The most distinctive residue of this site is a loop histidine, the last of a Pro-Cys-Arg-His run in the catalytic chain of ferredoxin-thioredoxin reductase from flowering plants. The binder is a nanobody, and all structures and binding changes here are computed predictions, not measurements.

Target sequence: MNTYIHTVEPSEKSVEIMRKFSEQYARCSGTYFCIDKGVTSVVIKGLTDHKDLLGAPLCPCRHYDDKAAKANQGFWNSPCVPMRERKECHCILFLMPGTDFAGQELVILINYN

Starting nanobody: QVQLVESGGGLVQAGGSLRLSCAVSGRTLIAYAIGWFRQAPGKEREFVATIGWGSGDTLYADSVKGRFTISRDTAKNMVFLQMNSLKIEDTALYYCAVGRAYEFDKYRDPNYVSYWGQGTQVTVSS

Predicted starting complex, target first:
């Protein structure tokens, strides 16, 4: 039996790609990251892990009956990961100014405590 | 800090209904999921239900599907567990549980729960 589990950390290269896209998207969309930088860090790692494993950056805070089937729906190949199809960010990654938990940060700290 | 205040437990006859409530204090707490676990005497704490705080996605243990409904009121920072068609085996101490910034499906596992309530007793009699 394969011992592959979701607890494997994503590669540093993949995480940097996701971080850079997310920072660019926040600037372009007029959104900010969470006031709790640890939440942002975990969400970026979860998105990256899903992209590496499934080919799409499925939100780690959602339930999916079949992740592979959801990943094959194609809309996740957008360059503006993960917001093209999600007006409301359920993982609290991109937040409109003045909403609960919205910070003023446009920089992601990947290994924030 | 997170404070979790459960209420609504009690004694009920089999076939009856109860509604549990969990008030989550602190708007600075960012929760991805809030749910319920239960523990009967001599048994391990087991998953009952969880709801994604932002998404509204729900997940239920097979033993309660169709009988229990979890819901949330984000304006009041509250989560509810409506328990219908109660059975004697539903007797347990029910804990509110908060999951924070982690994969939603892992909240079935108590090791991924970030904060626990003190529990509210549900006793189902014949």

Numbering runs sequentially along each chain, not by an antibody scheme. That histidine is the target's His63, initially contacted by the nanobody's Asp57, Leu59, Phe104 and Asp105. Each mutant is built on the working design, meaning the best so far, and substitutions always refer to the nanobody.

## Mutant 1: G54V

G54V seems favorable to predicted binding. Gly54 in CDR2 only grazes the target's His90, whereas valine packs against both His90 and Ile92. A small branched side chain probably fills space that glycine leaves empty. G54V joins the working design.

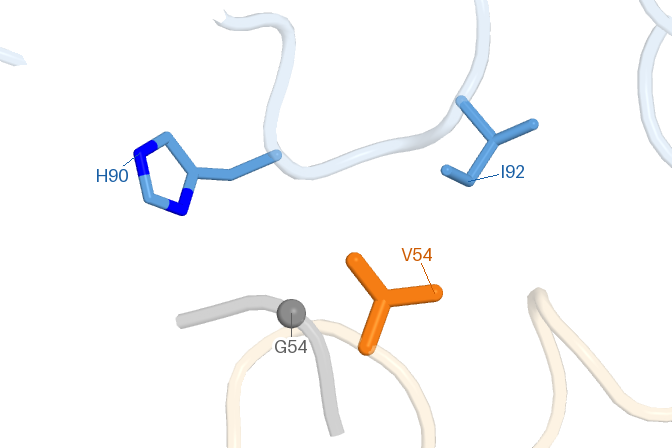
G54V near the target's His90 and Ile92, with the old side chain gray, the new one orange and target residues blue. In every panel, a dashed line is a polar contact in that particular model; the text counts only contacts that most of the models share.

## Mutant 2: I30R, D105P

In silico, affinity with I30R and D105P falls far below the working design's. Ile30 in CDR1 normally rests on the target's Cys34, Ile92 and Phe101, while Asp105 in CDR3 hydrogen-bonds to target His63 and pairs with Lys67. The mutant has no reliable pose. A charge on a greasy patch or the lost carboxylate could each be responsible.

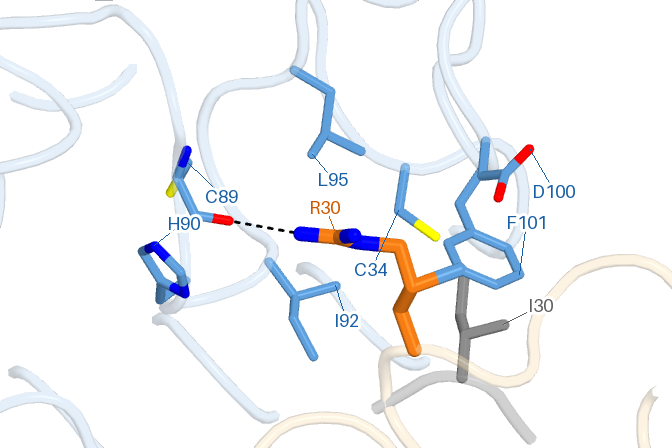
I30R near the target's Cys34, Ile92 and Phe101.

## Mutant 3: L59H

Swapped into the working design, L59H is predicted to impair binding severely. Leu59 in CDR2 lies against the target's His63, and with histidine the complex cannot be placed confidently. The target's ring may need a nonpolar neighbor here.

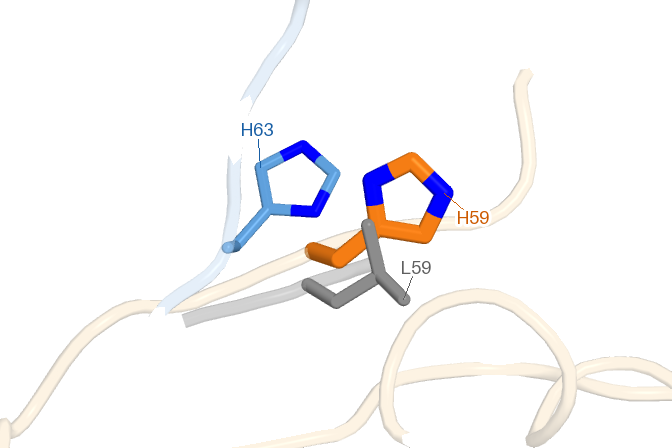
L59H beside the target's His63.

## Mutant 4: R27L, E103D, D105Y

R27L, E103D and D105Y together seem highly unfavorable to predicted binding. Arg27 in CDR1 has no stable contact, but Glu103 in CDR3 hydrogen-bonds to the target's His50 and, like Asp105, forms a salt bridge with target Lys67. No dependable pose remains. Tyrosine cannot replace Asp105's charge, which is a plausible cause but not an isolated one.

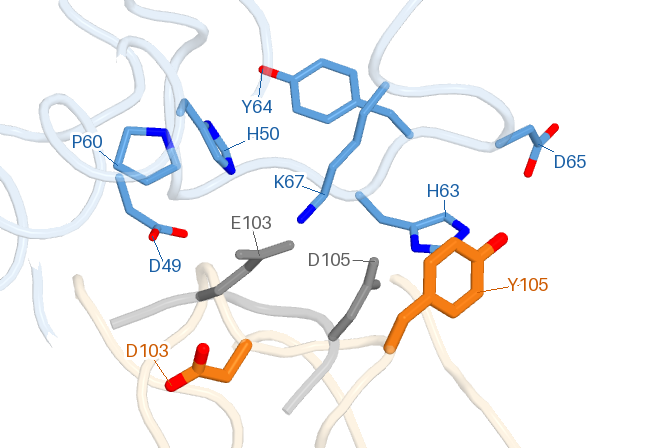
D105Y and E103D near the target's His50, His63 and Lys67.

## Mutant 5: V54G, E103F

Computed affinity drops sharply with V54G and E103F. The pair removes Val54's packing on target His90 and Ile92, along with Glu103's polar bonds, and the pose becomes uncertain. Since the starting nanobody docks with Gly54, I suspect the phenylalanine, a bulky, uncharged ring facing target His50 and Lys67.

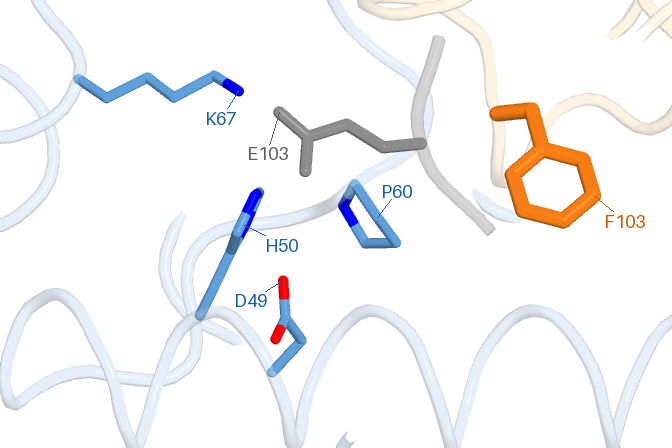
E103F, laid onto the earlier design's pose, near the target's His50 and Lys67.

## Mutant 6: Y32F, S55T, E103L

Combining Y32F, S55T and E103L weakens predicted binding. In CDR1, Phe32 gains packing that tyrosine lacks, on the target's Val39, Val42, Val43 and Cys61. In CDR2, Thr55 leans on target Arg62, which serine only brushes. Leu103 packs against target His50 and Pro60 but gives up the hydrogen bond and salt bridge. The added packing may not repay that loss, though the effects cannot be separated.

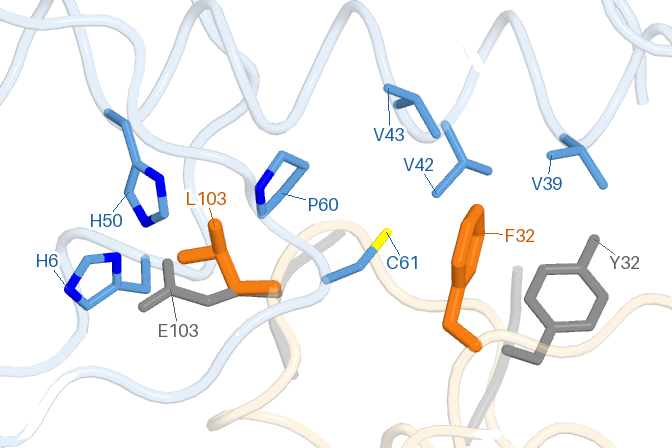
E103L and Y32F among the target's Val39, Val42, Val43, His50, Pro60 and Cys61.

## Mutant 7: I30N

I30N appears strongly unfavorable to modelled binding. Replacing isoleucine with a small amide leaves no trustworthy pose. In the current arrangement, position 30 faces the target's Cys34, Ile92 and Phe101, a nonpolar surface that probably offers asparagine little.

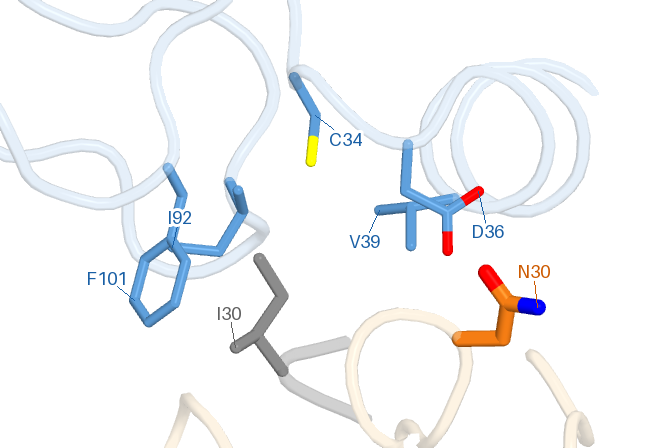
I30N, laid onto the earlier design's pose, near the target's Cys34, Ile92 and Phe101.

## Mutant 8: K106Y

In silico, the K106Y mutant's affinity declines. Neither lysine nor tyrosine at this CDR3 position holds a steady contact, but the nanobody's Tyr102 loses its packing on target Lys45. An indirect effect on the loop is possible, though the contacts don't show how.

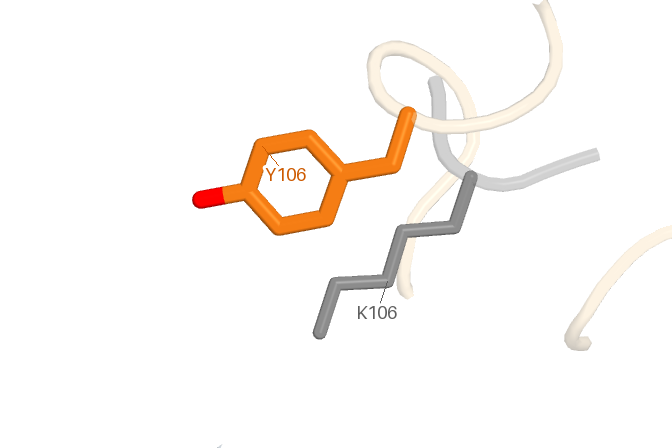
K106Y, with no target residue close enough to be drawn.

## Mutant 9: I30L, Y102K

Placed in the working design, I30L and Y102K are expected to reduce binding. Ile30's hydrophobic fit and Tyr102's contact with target Lys45 are both altered, and the resulting pose is unreliable. Leucine branches differently from isoleucine, and lysine brings a positive charge toward Lys45, so either could contribute.

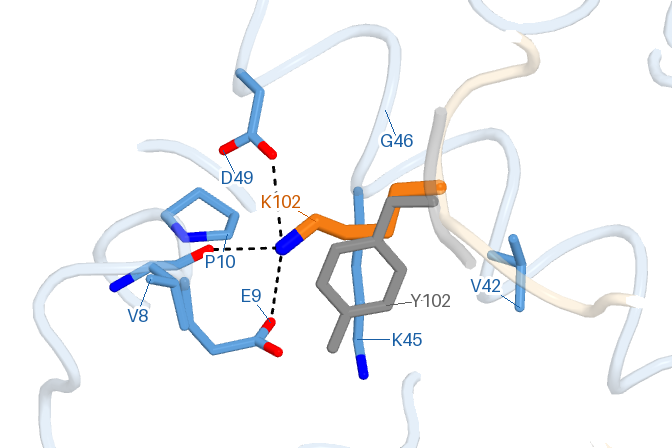
Y102K near the target's Glu9, Val42 and Lys45.

## Mutant 10: Y32L

Y32L seems inconsequential for predicted binding. Tyr32 has no stable partner, while leucine packs on the target's helical Val42 and Val43. The chemistry matches, but the new contact brings no clear gain, and the working design keeps tyrosine.

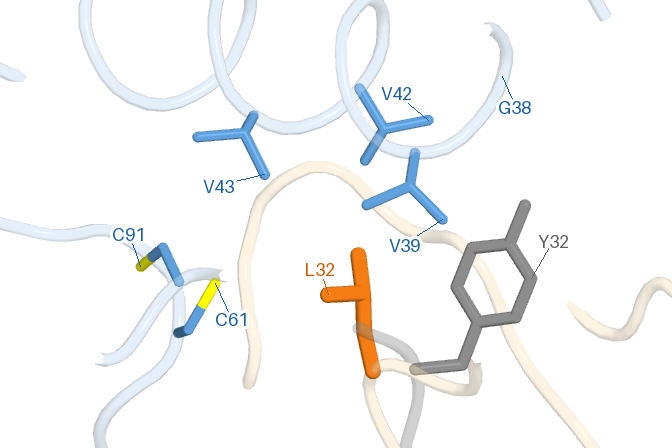
Y32L beside the target's Val42 and Val43.

## Mutant 11: Y102F

Modelled affinity decreases with Y102F. Tyr102 in CDR3 packs on the target's Lys45, and phenylalanine yields no confident pose. Only the hydroxyl is missing, so it seems to matter, although the contacts in this pose don't reveal why.

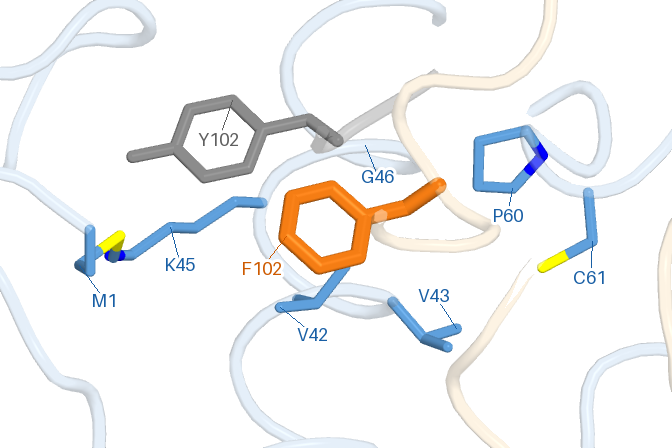
Y102F, laid onto the earlier design's pose, near the target's Val42 and Lys45.

## Mutant 12: F104W

Swapping in F104W is predicted to damage binding badly. Phe104 in CDR3 packs along the target's Cys61, Arg62 and His63, and its backbone hydrogen-bonds to that of Pro60. With tryptophan, the docking is uncertain. The larger ring probably cannot fit while preserving that backbone pairing.

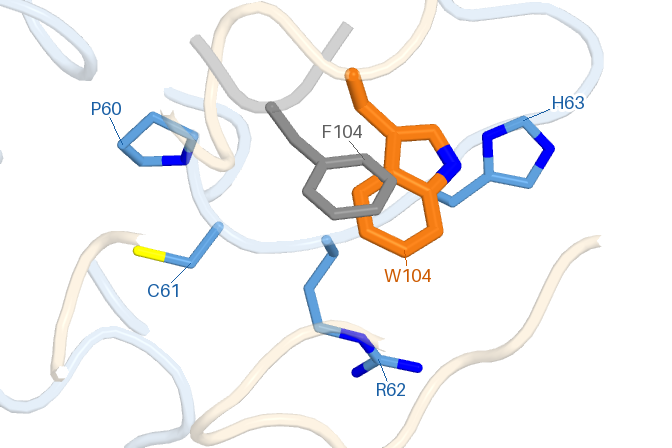
F104W beside the target's Pro60, Cys61, Arg62 and His63.

## Mutant 13: Y32R

Y32R looks very unfavorable to predicted binding. Tyrosine has no steady contact to lose, yet arginine leaves no credible pose. Phenylalanine and leucine at this position both reach the target's Val42 and Val43, so a charge is probably unwelcome in that nonpolar setting.

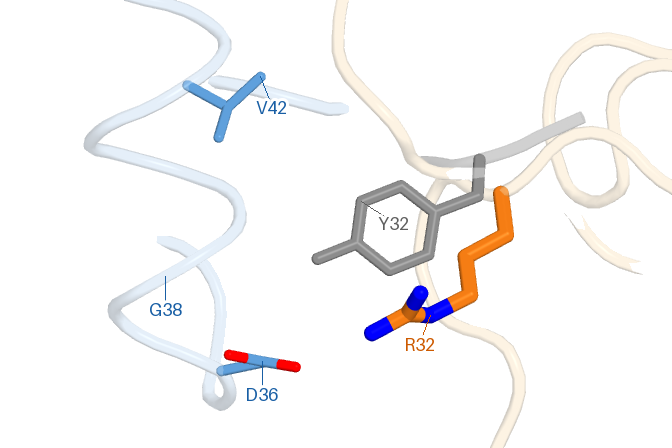
Y32R near the target's Asp36, Gly38 and Val42.

## Mutant 14: Y102H

In silico, Y102H lowers affinity relative to the working design. Tyrosine's packing on target Lys45 gives way to an uncertain pose. Taken with Y102F, this suggests that neither a plain ring nor a smaller polar one reproduces tyrosine's combination of reach and hydroxyl.

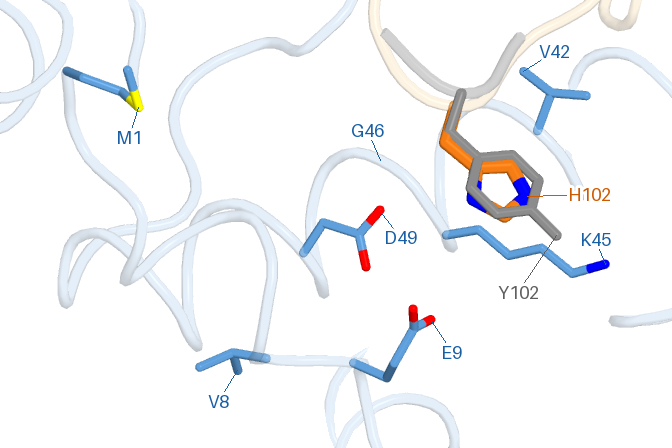
Y102H near the target's Glu9, Val42 and Lys45.

## Mutant 15: T28L, I30M, A101Y

Introducing T28L, I30M and A101Y impairs predicted binding. In CDR1, Leu28 gains a contact with target Asp36, while Met30 keeps target Ile92 and Phe101 but loses Cys34. Tyr101 in CDR3 only skims target Val42, as alanine does, and the nanobody's Asp57 stops packing on target Arg62. The added bulk seems to buy little, but no one substitution can be blamed.

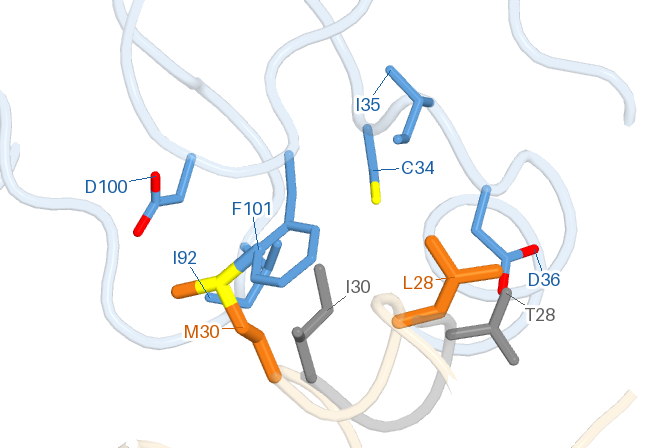
I30M and T28L near the target's Cys34, Asp36, Ile92 and Phe101.

## Mutant 16: I30N, Y32L, V54Y

I30N, Y32L and V54Y together seem highly favorable to predicted binding. The pose shifts, and Asn30 hydrogen-bonds to the target's terminal Asn113, away from isoleucine's old patch. Tyr54 now covers target Ile92 and Phe101, also touching Val39 and hydrogen-bonding to Asp36. Leu32 packs on target Val42.

Elsewhere, framework Thr74 reaches target Phe101 and Glu103 is no longer close to the like charge of target Asp49, though Asp57 loses its packing on target Arg62.

Alone, I30N is far worse and Y32L neutral, so context matters: the shift plausibly gives asparagine a polar partner. V54Y is untested alone and cannot take sole credit. All three enter the working design.

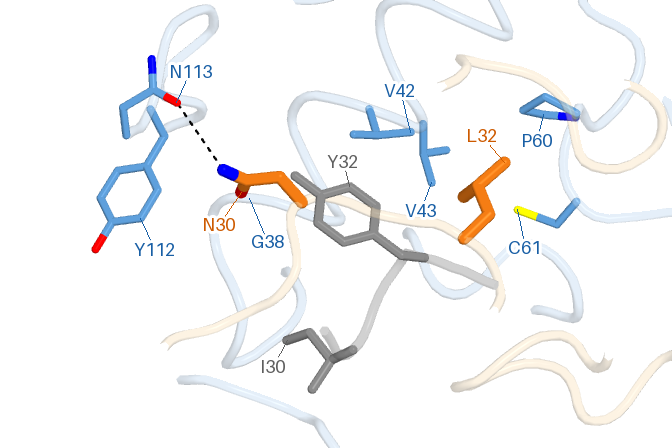
I30N and Y32L, with the old binder laid onto the new pose, near the target's Val42, Val43, Tyr112 and Asn113.

## Mutant 17: D57K, L59N, Y102H

Computed affinity falls steeply with D57K, L59N and Y102H. In the shifted working design, Tyr102 hydrogen-bonds to target Glu9 and packs on Thr7, Glu9, Pro10, Val42 and Lys45. Leu59 still rests on target His63, and Asp57 lightly touches that same loop. The mutant has no reliable pose. Lys57 may be repelled by target Arg62, but changes at 59 and 102 are already costly alone in the earlier pose.

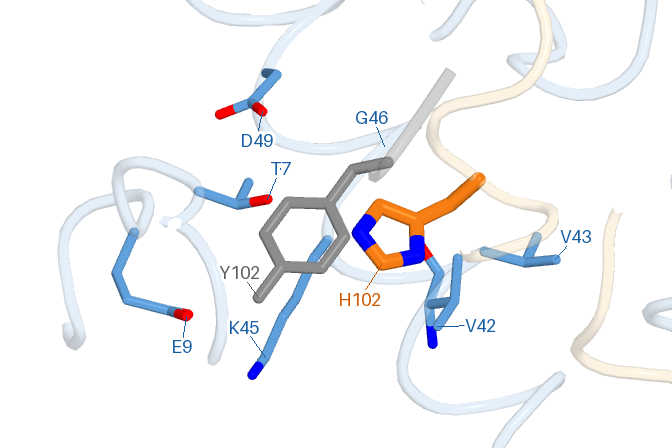
Y102H, laid onto the earlier design's pose, near the target's Thr7, Glu9, Val42 and Lys45.

## Mutant 18: Y54G, E103D

Swapped into the working design, Y54G and E103D boost predicted binding. Glycine gives up tyrosine's contacts and only grazes target His90 and Ile92. Asp103 loses glutamate's packing on target Pro60 but keeps the His50 hydrogen bond and Lys67 salt bridge.

Meanwhile CDR1 gains: Thr28 packs on the target's Tyr112, Asn30 hydrogen-bonds to that residue's backbone, and Leu32 adds target Val43. Removing the ring or shortening the acid may let the nanobody settle differently, but neither is isolated. Both are kept.

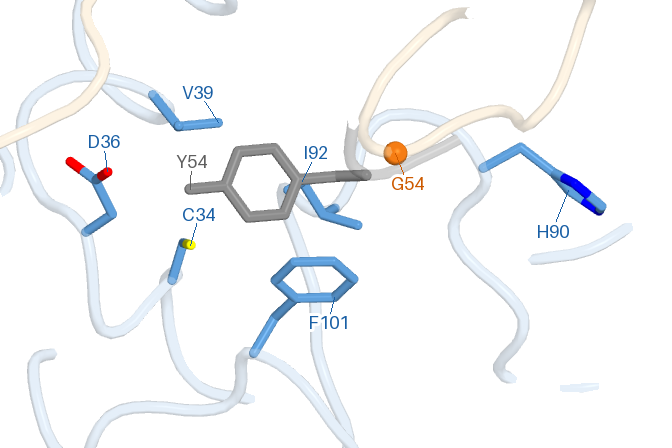
Y54G near the target's Asp36, Val39, His90, Ile92 and Phe101.

## What this target wants

Mutant 18 is the best design overall, with a confidently modelled interface and far better predicted binding than the start. Its net substitutions are I30N, Y32L and E103D, with position 54 back at glycine.

Final nanobody: QVQLVESGGGLVQAGGSLRLSCAVSGRTLNALAIGWFRQAPGKEREFVATIGWGSGDTLYADSVKGRFTISRDTAKNMVFLQMNSLKIEDTALYYCAVGRAYDFDKYRDPNYVSYWGQGTQVTVSS

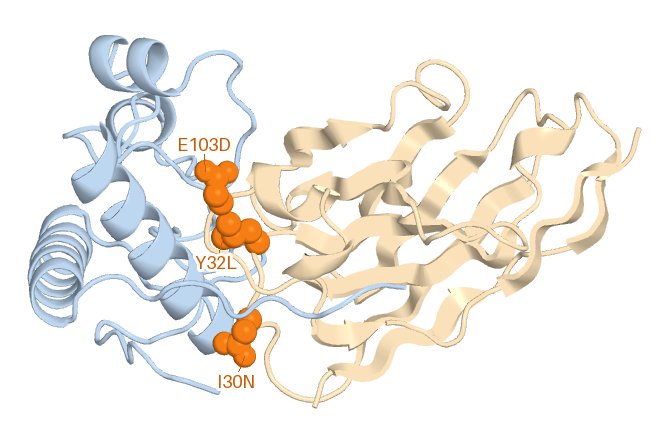
The final complex, with the target pale blue, the nanobody pale orange and side chains that differ from the start as orange spheres.

The predictions favor a close fit around the target's Pro60 to His63 loop, with phenylalanine at nanobody position 104, leucine at 59, and Ser55 and Asp57 bonding to the loop's backbone. They favor acids at 103 and 105, sharing target Lys67 and hydrogen-bonding to His50 and His63 respectively. Position 102 does best as tyrosine, which lies against target Lys45 and bonds to Glu9 in the final pose.

In CDR1, the predictions favor leucine at 32 over the target's Val42 and Val43, as part of the final combination. Positions 30 and 54 depend on the pose. The original one prefers isoleucine and valine against the patch around target Ile92. The final one has Asn30 reaching the target's C-terminal tail and glycine at 54, with the nanobody's Trp53 and Thr74 covering target Phe101.

The predictions argue against a larger ring at 104, polar replacements at 59, arginine at 32 and replacing Tyr102 or Lys106. Removing either acid, at 103 or 105, also looks risky, although that evidence comes only from combined substitutions.